# A minibinder against PaaI: review of the variants

The target was the phenylacetate-CoA oxygenase subunit PaaI from Ilumatobacter.

Target sequence: MSLKAAERAHLLALADDEHMVGARHTNWIGLGPFLEEDLAFCSIAQDELGHAIGLYEILLADDPDRNVTDLDEFAMLRAAADYRSCWLAEVECSEWNDSLVRHWLYDRAESLRWEALTGCSDGRVAALANRALREENFHLDHAQRFMSRVAGVDVTGKIATSINWLFPIARGLWDELAAGDPVAMDFASRSVGELAVEWEALIADDLKKWGVDITLPDGNVAADQAHRTIRSDGFGAFHADLQRVILLDTSAVW

Starting binder sequence: MKYAYLQYMILEALIEVGDLYFSGKIDEKEARELKKVGLDMFYNPSSKETLKEFEEVLEEIRKR

This is the structural model for those sequences.
Amino acid sequence: MSLKAAERAHLLALADDEHMVGARHTNWIGLGPFLEEDLAFCSIAQDELGHAIGLYEILLADDPDRNVTDLDEFAMLRAAADYRSCWLAEVECSEWNDSLVRHWLYDRAESLRWEALTGCSDGRVAALANRALREENFHLDHAQRFMSRVAGVDVTGKIATSINWLFPIARGLWDELAAGDPVAMDFASRSVGELAVEWEALIADDLKKWGVDITLPDGNVAADQAHRTIRSDGFGAFHADLQRVILLDTSAVW
Amino acid sequence: MKYAYLQYMILEALIEVGDLYFSGKIDEKEARELKKVGLDMFYNPSSKETLKEFEEVLEEIRKR
Repeated sequence: MSLKAAERAHLLALADDEHMVGARHTNWIGLGPFLEEDLAFCSIAQDELGHAIGLYEILLADDPDRNVTDLDEFAMLRAAADYRSCWLAEVECSEWNDSLVRHWLYDRAESLRWEALTGCSDGRVAALANRALREENFHLDHAQRFMSRVAGVDVTGKIATSINWLFPIARGLWDELAAGDPVAMDFASRSVGELAVEWEALIADDLKKWGVDITLPDGNVAADQAHRTIRSDGFGAFHADLQRVILLDTSAVW
Repeated sequence: MKYAYLQYMILEALIEVGDLYFSGKIDEKEARELKKVGLDMFYNPSSKETLKEFEEVLEEIRKR
């Protein structure tokens, strides 16, 4: 069954999110304060890159007008302006607490997004969503355990500082694409707006459960992302890093 | 294979490092050293042959 342009746009945004977040998590493998949690980032990064690969392969197979047919070219060599990742997936986390908070905020959202696709009319997408949702349960459990462990001993306020920085950026996850609402096309079971409301409630419940007494900031980068068409300030450097190895030897067989 | 697939497989090998640590086959120092080797393959030019060599090292540790 052929995907509509709006459905492909929705999958591309999800794929680019998964790709960028997965790649960002690899920056922290080996740097975390607790080896157990650090090793969990290996599995998390692998699953997110696997999700991105699966989505890119569906997109490449389904678009008869596509000029690009190679997975590596599509995943890594598109012009920066052609990526549709949200800024949460793109920003550089300079400390482990930033990476942990991003992981938690993203995984809460990702669980909701995959759940909304488990009944998708496209069988390839539904199968991937059902598998991804099961994997995401482990990731979210890890994020919650790790956050619970460190939030109780955050004597310097690092976790609170990370949340204050990243929460307005995380709201950009729910920036609607210009292509339209996937619910109206029977592609997803819940709208971006419905998921955003539930996500904020889940985040607030998590903070209450952990005894983190902060007021979540009001900001939202969605307008600045302009329907996910504008990259974050640091994306250019990030994108160059993603491309670096493949561009060193364009004839390489990996 | 595509580079994206190689990246995925390198991460699978790093998961194996974690499994060896949690099963008691290696200690924290060894786990961190092995992860550095795997991350080097992820961030620098690498090949299927290099990954296979790393996987063989992990398999030898598993047999301890």

All structures and outcomes here came from comparing computed models of the complex, and none was measured.

## The first helix

Gly18→Val reduced predicted binding. Gly18, in the binder's first helix, had only grazed target Leu39, and the valine variant could not be placed reliably on the target. A branched side chain may not have fitted where the two helices came close, though there were no dependable new contacts to confirm this.

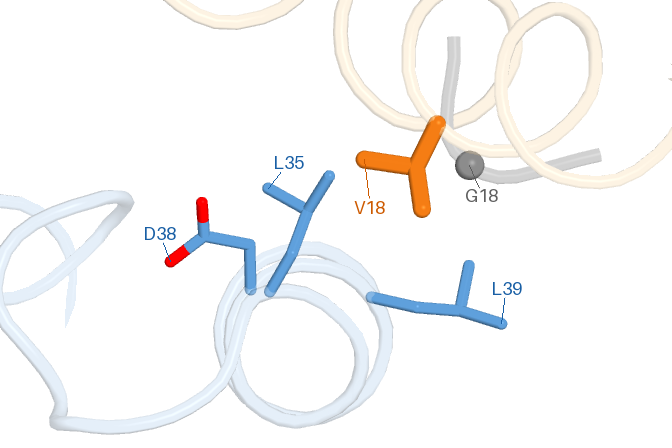
Gly18→Val beside target Leu35, Asp38 and Leu39, with the old side chain in gray, the new one in orange and the target's residues in blue. Throughout, dashed lines are the polar contacts of just the one model drawn; some don't hold up in repeat predictions, and the text doesn't count them.

Ala4→Ile improved predicted binding greatly, and the variant became the parent. Near the start of the first helix, alanine had rested against target Ile53 and Leu71, with a backbone hydrogen bond to Asp72. Isoleucine kept all of these and also reached Leu49 and Met76, while binder Tyr8 gained contact with target Ile53. The larger side chain probably filled a hydrophobic pocket that alanine had left partly empty.

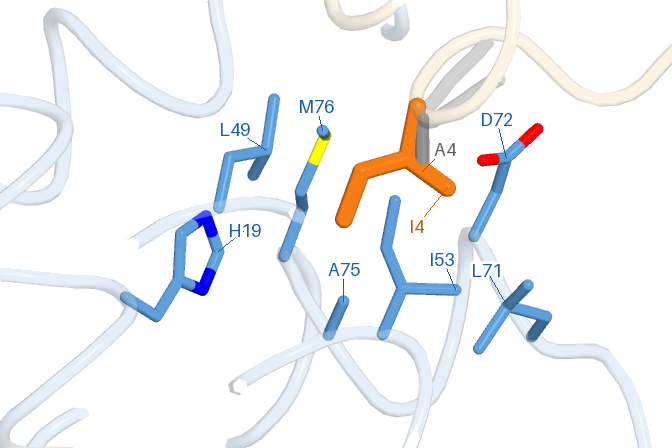
Ala4→Ile among target Leu49, Ile53, Leu71, Asp72 and Met76.

## The end of the second helix

The Leu39→Met + Tyr43→Arg variant was predicted to bind more tightly, and both edits were carried forward. Methionine lay against target Ile29, as leucine had. Arginine gave up the tyrosine's hydrogen bonds to target Thr26 and Asn27 but kept the backbone bond to Arg244. In the following binder loop, Asn44 gained a hydrogen bond to Arg244, and Pro45 shifted from target Leu248 to Val245. The loop may have settled more favorably, but neither edit could be credited alone.

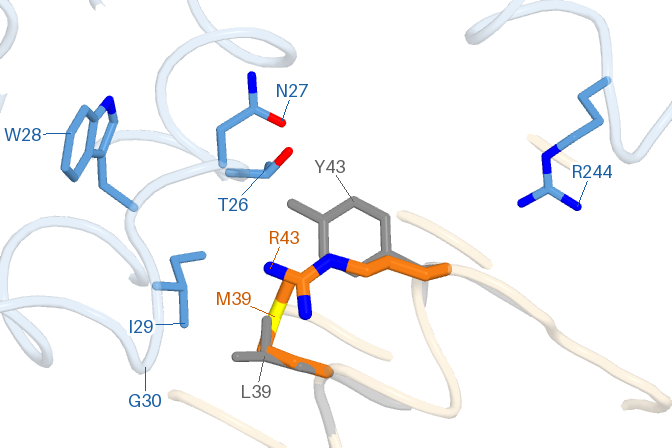
Leu39→Met + Tyr43→Arg near target Thr26, Asn27, Ile29 and Arg244.

## The N-terminus and first helix

Lys2→Ser left predicted binding essentially unchanged, and the parent was kept. Lysine, in the binder's opening loop, had formed a salt bridge with target Asp70 and leaned on Leu71 and Asp72. Serine made only faint contacts, while binder Ile4 picked up target His19. The salt bridge was apparently dispensable, as exposed ion pairs often are.

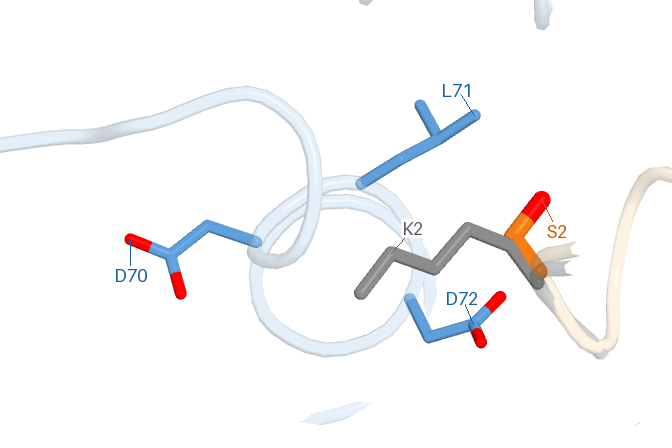
Lys2→Ser next to target Asp70, Leu71 and Asp72.

With Lys2→Ser + Glu12→Lys, predicted binding was reduced. Ser2 behaved as before, and residue 12 in the first helix only brushed target Gln46 with either charge. Binder Lys35 lost its contact with target Leu39. Since the serine alone had been neutral, the charge reversal or the pairing was the likely cause, although the contacts at position 12 did not show why.

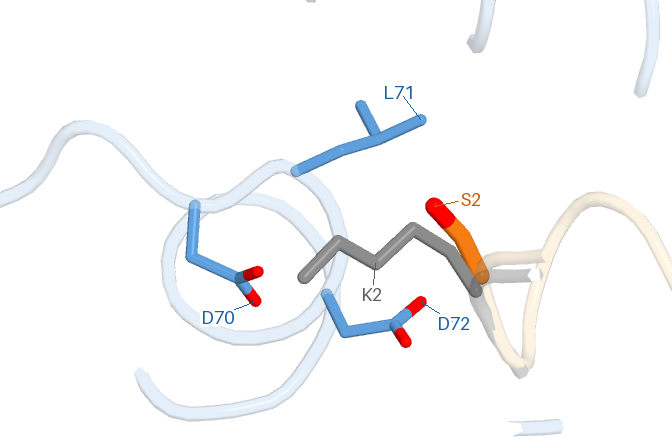
Lys2→Ser in the double variant, with target Asp70, Leu71 and Asp72.

The Leu11→Phe variant was predicted to bind more weakly. Midway along the first helix, leucine had sat against target Thr26, Ala45 and Gln46. The ring added Ile29 and Leu49, but elsewhere binder Asn44 lost its hydrogen bond to Arg244 and binder Tyr5 its packing against Glu57. Phenylalanine may have been too bulky, touching more of the target locally while disturbing the wider fit.

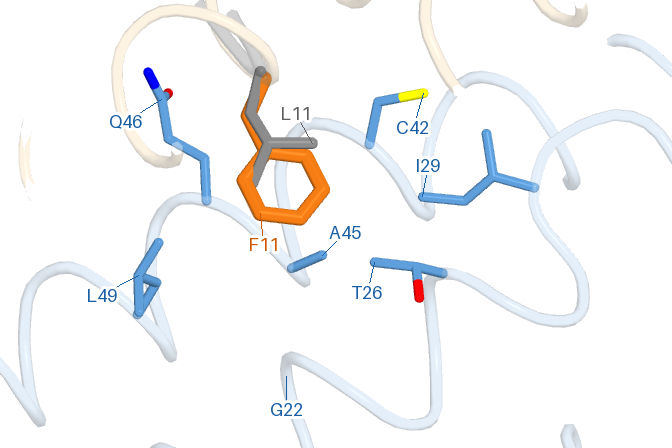
Leu11→Phe among target Thr26, Ile29, Ala45, Gln46 and Leu49.

Leu6→Trp + Ile15→Met + Ser46→Phe reduced predicted binding. The two first-helix positions kept their target partners, Trp254 for residue 6 and Cys42, Ser43 and Gln46 for residue 15, while loop residue 46 had no lasting contact in either form. Hydrogen bonds from the binder's Tyr8 backbone to target Gln46 and from Asn44 to target Arg244 disappeared. Those losses may have mattered, but could not be traced to one edit.

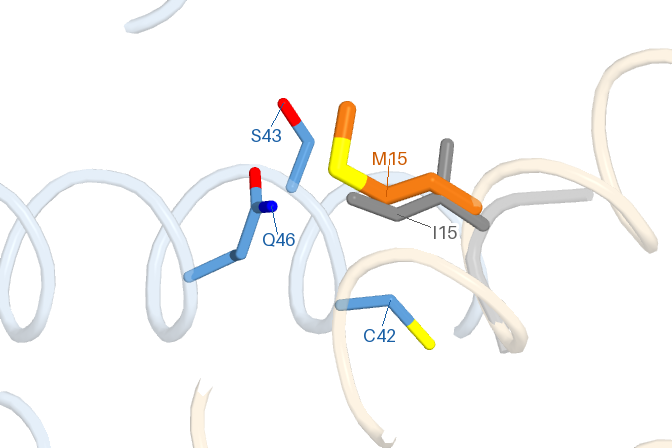
Ile15→Met facing target Cys42, Ser43 and Gln46.

## Aromatic contacts and the rim

Predicted binding was about the same after Tyr3→Phe + Arg32→Tyr + Phe42→Tyr, and the edits were not kept. At the start of the first helix, Phe3 retained the tyrosine's contacts and added target Ile246. In the second helix, Tyr32 lost the arginine's contact with target Leu35, and Tyr42 stayed on Thr26. The hydroxyl at position 3 seemed unnecessary, though gains and losses could have cancelled.

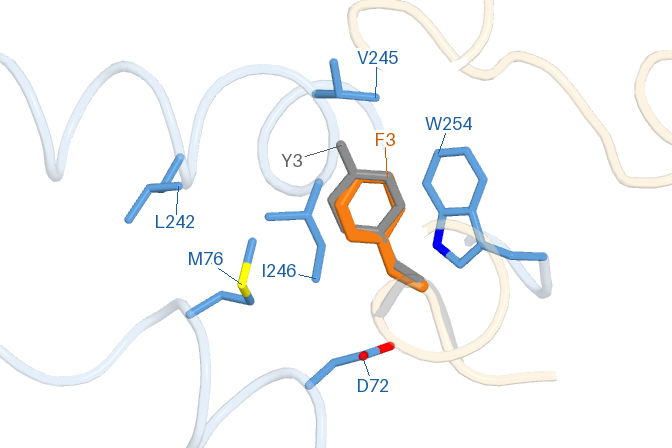
Tyr3→Phe with target Asp72, Met76, Val245, Ile246 and Trp254.

Phe42→Tyr alone left predicted binding unchanged. Either ring lay against target Thr26, and the added hydroxyl found no partner on the target.

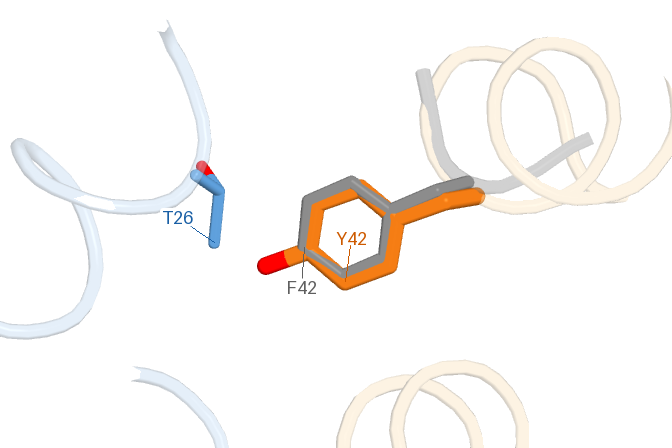
Phe42→Tyr beside target Thr26.

Ser23→Ala made no appreciable difference to predicted binding. Neither residue, at the far end of the first helix, held a contact with the target. Small shifts elsewhere, including binder Met39 reaching target Thr26, brought no net benefit, so the parent stood.

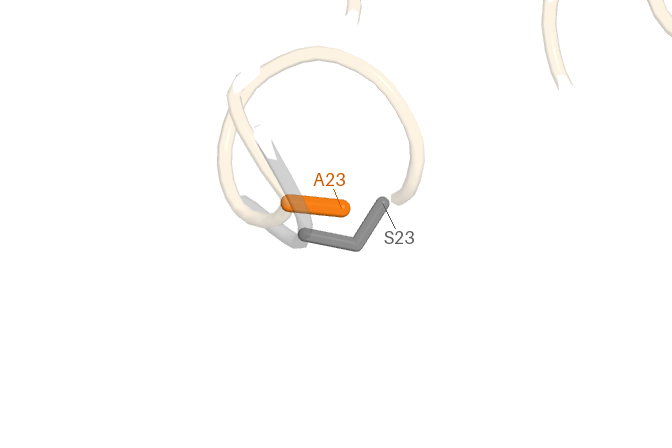
Ser23→Ala, with no target residue near enough to be drawn.

## Around target Thr26 and Gln46

Leu11→Val + Lys48→Arg reduced predicted binding sharply. Valine lost the leucine's contacts with target Thr26 and Ala45, touching Cys42 and Gln46, and binder Tyr8 lost its backbone hydrogen bond to Gln46. In the third helix, residue 48 went from packing against target Trp254 to a hydrogen bond between their backbones. An underfilled site at position 11 was a plausible cause, but the valine was not tested alone.

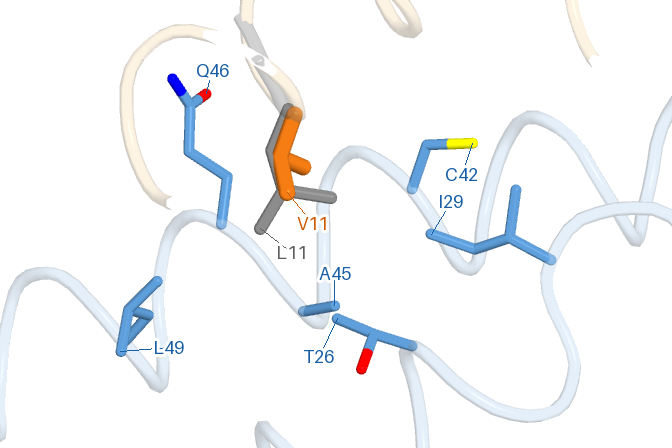
Leu11→Val among target Thr26, Cys42, Ala45 and Gln46.

With Phe42→Glu, the binder was predicted to bind more weakly. Glutamate scarcely reached target Thr26, which the ring had covered, and distant contacts lapsed too, including binder Ile4 with target Met76. Together with the neutral tyrosine result, this suggested that the position needed a broad packing surface that a carboxylate could not supply.

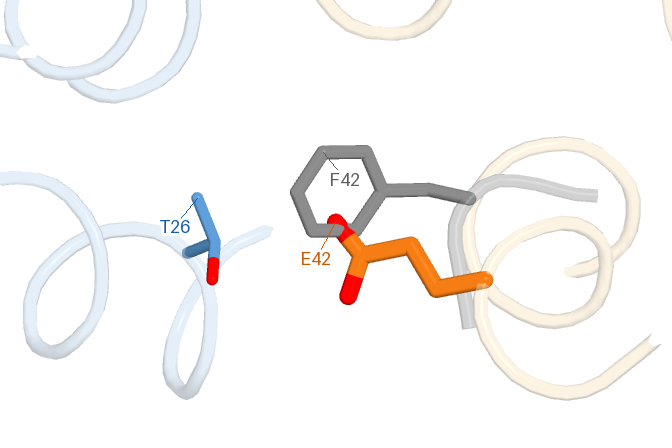
Phe42→Glu beside target Thr26.

A large reduction in predicted binding followed Tyr5→Glu + Leu11→Phe + Asn44→Asp. In the first helix, Tyr5 had lain against target Ile53 and Leu71 and hydrogen-bonded to Glu57; glutamate lost these contacts and set a negative charge beside Glu57. Asp44 lacked the asparagine's bond to target Arg244, and Phe11 again reached Leu49. Phe11 had already been unfavorable alone, and charge repulsion probably added to the cost.

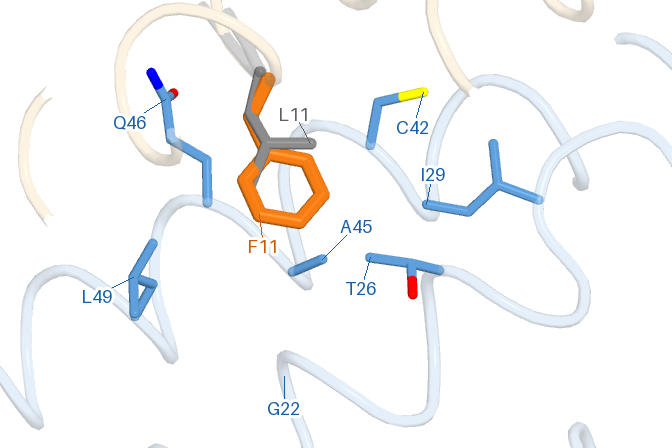
Leu11→Phe in the triple variant, with target Thr26, Ala45, Gln46 and Leu49.

## The second helix and its neighbors

Pro45→Met left predicted binding unchanged and was not carried forward. This loop residue exchanged target Val245 for Leu248 while staying on Trp254, apparently an even trade of nonpolar contacts.

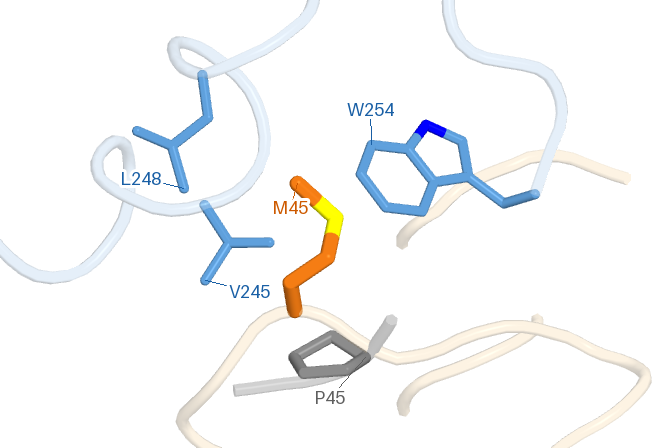
Pro45→Met near target Val245, Leu248 and Trp254.

After Arg32→Lys, predicted binding stayed level with that of the parent, which was retained. Arginine had rested on target Leu35, whereas lysine made no persistent contact, suggesting that this interaction contributed little in that parent.

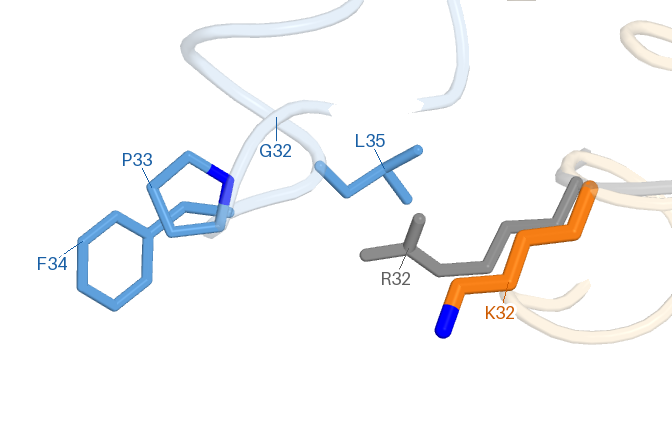
Arg32→Lys near target Pro33, Phe34 and Leu35.

Glu12→Lys + Lys35→Ile + Arg43→Asn improved predicted binding, and all three edits were kept. In the second helix, Ile35 gave up the lysine's salt bridge to target Asp38, stayed on Leu39 and added Ile29. Binder Arg32 took over the bridge to Asp38, while binder Ala31 and Met39 gained target Leu35 and Thr26, respectively. Asn43 preserved the backbone bond to target Arg244, although Asn44 lost its own, and Lys12 only skimmed target Gln46. Better hydrophobic packing with Asp38 still paired was a reasonable explanation, but no edit was isolated, and Lys12 had earlier appeared in a variant predicted to bind more weakly.

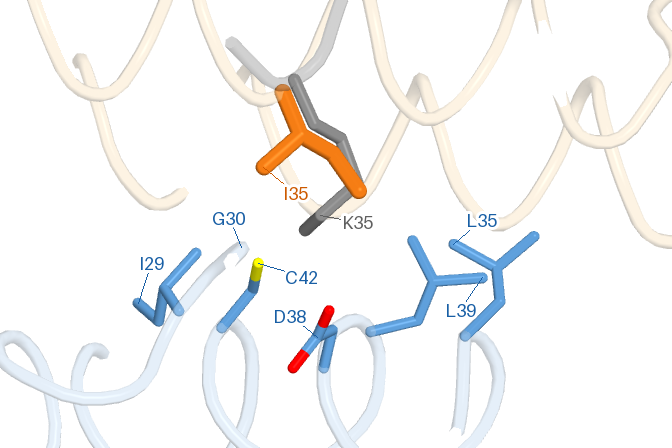
Lys35→Ile among target Ile29, Leu35, Asp38 and Leu39.

## The whole interface

This last variant was the best overall and was predicted to bind far more tightly than the start, with a confidently modelled interface. It carried Ala4→Ile + Glu12→Lys + Lys35→Ile + Leu39→Met + Tyr43→Asn.

Final binder sequence: MKYIYLQYMILKALIEVGDLYFSGKIDEKEARELIKVGMDMFNNPSSKETLKEFEEVLEEIRKR

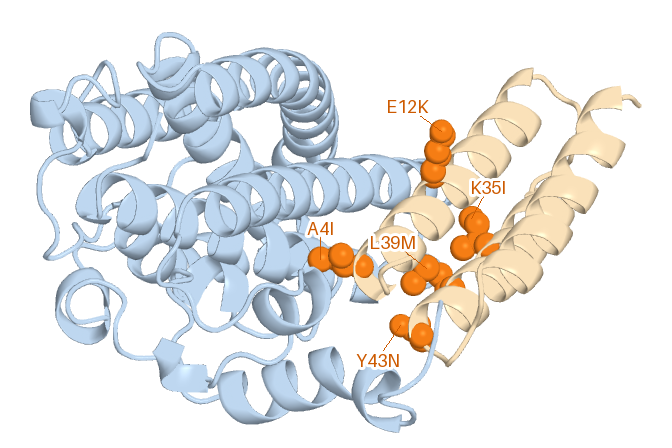
The final complex, with the target in pale blue, the binder in pale orange and the side chains that differ from the start as orange spheres.

The predictions favored a first helix with nonpolar side chains sized to the target's surface. The clearest cases were isoleucine at binder position 4, among target Leu49, Ile53, Leu71 and Met76, leucine at 11 and glycine at 18. The best design also kept an aromatic ring at 3, isoleucine at 15 and a tyrosine at 5 bonded to target Glu57.

On the second helix, they favored phenylalanine or tyrosine at 42 against target Thr26. Ile35 and Met39 against target Ile29, with a positive partner for Asp38, had support only from combined edits. Position 43 held its backbone bond to target Arg244 with every side chain tried, and positions 2, 23, 32 and 45 tolerated their single edits.

The predictions argued against valine at binder position 18, phenylalanine at 11 and glutamate at 42, and less directly against valine at 11 or an acid at 5 beside target Glu57.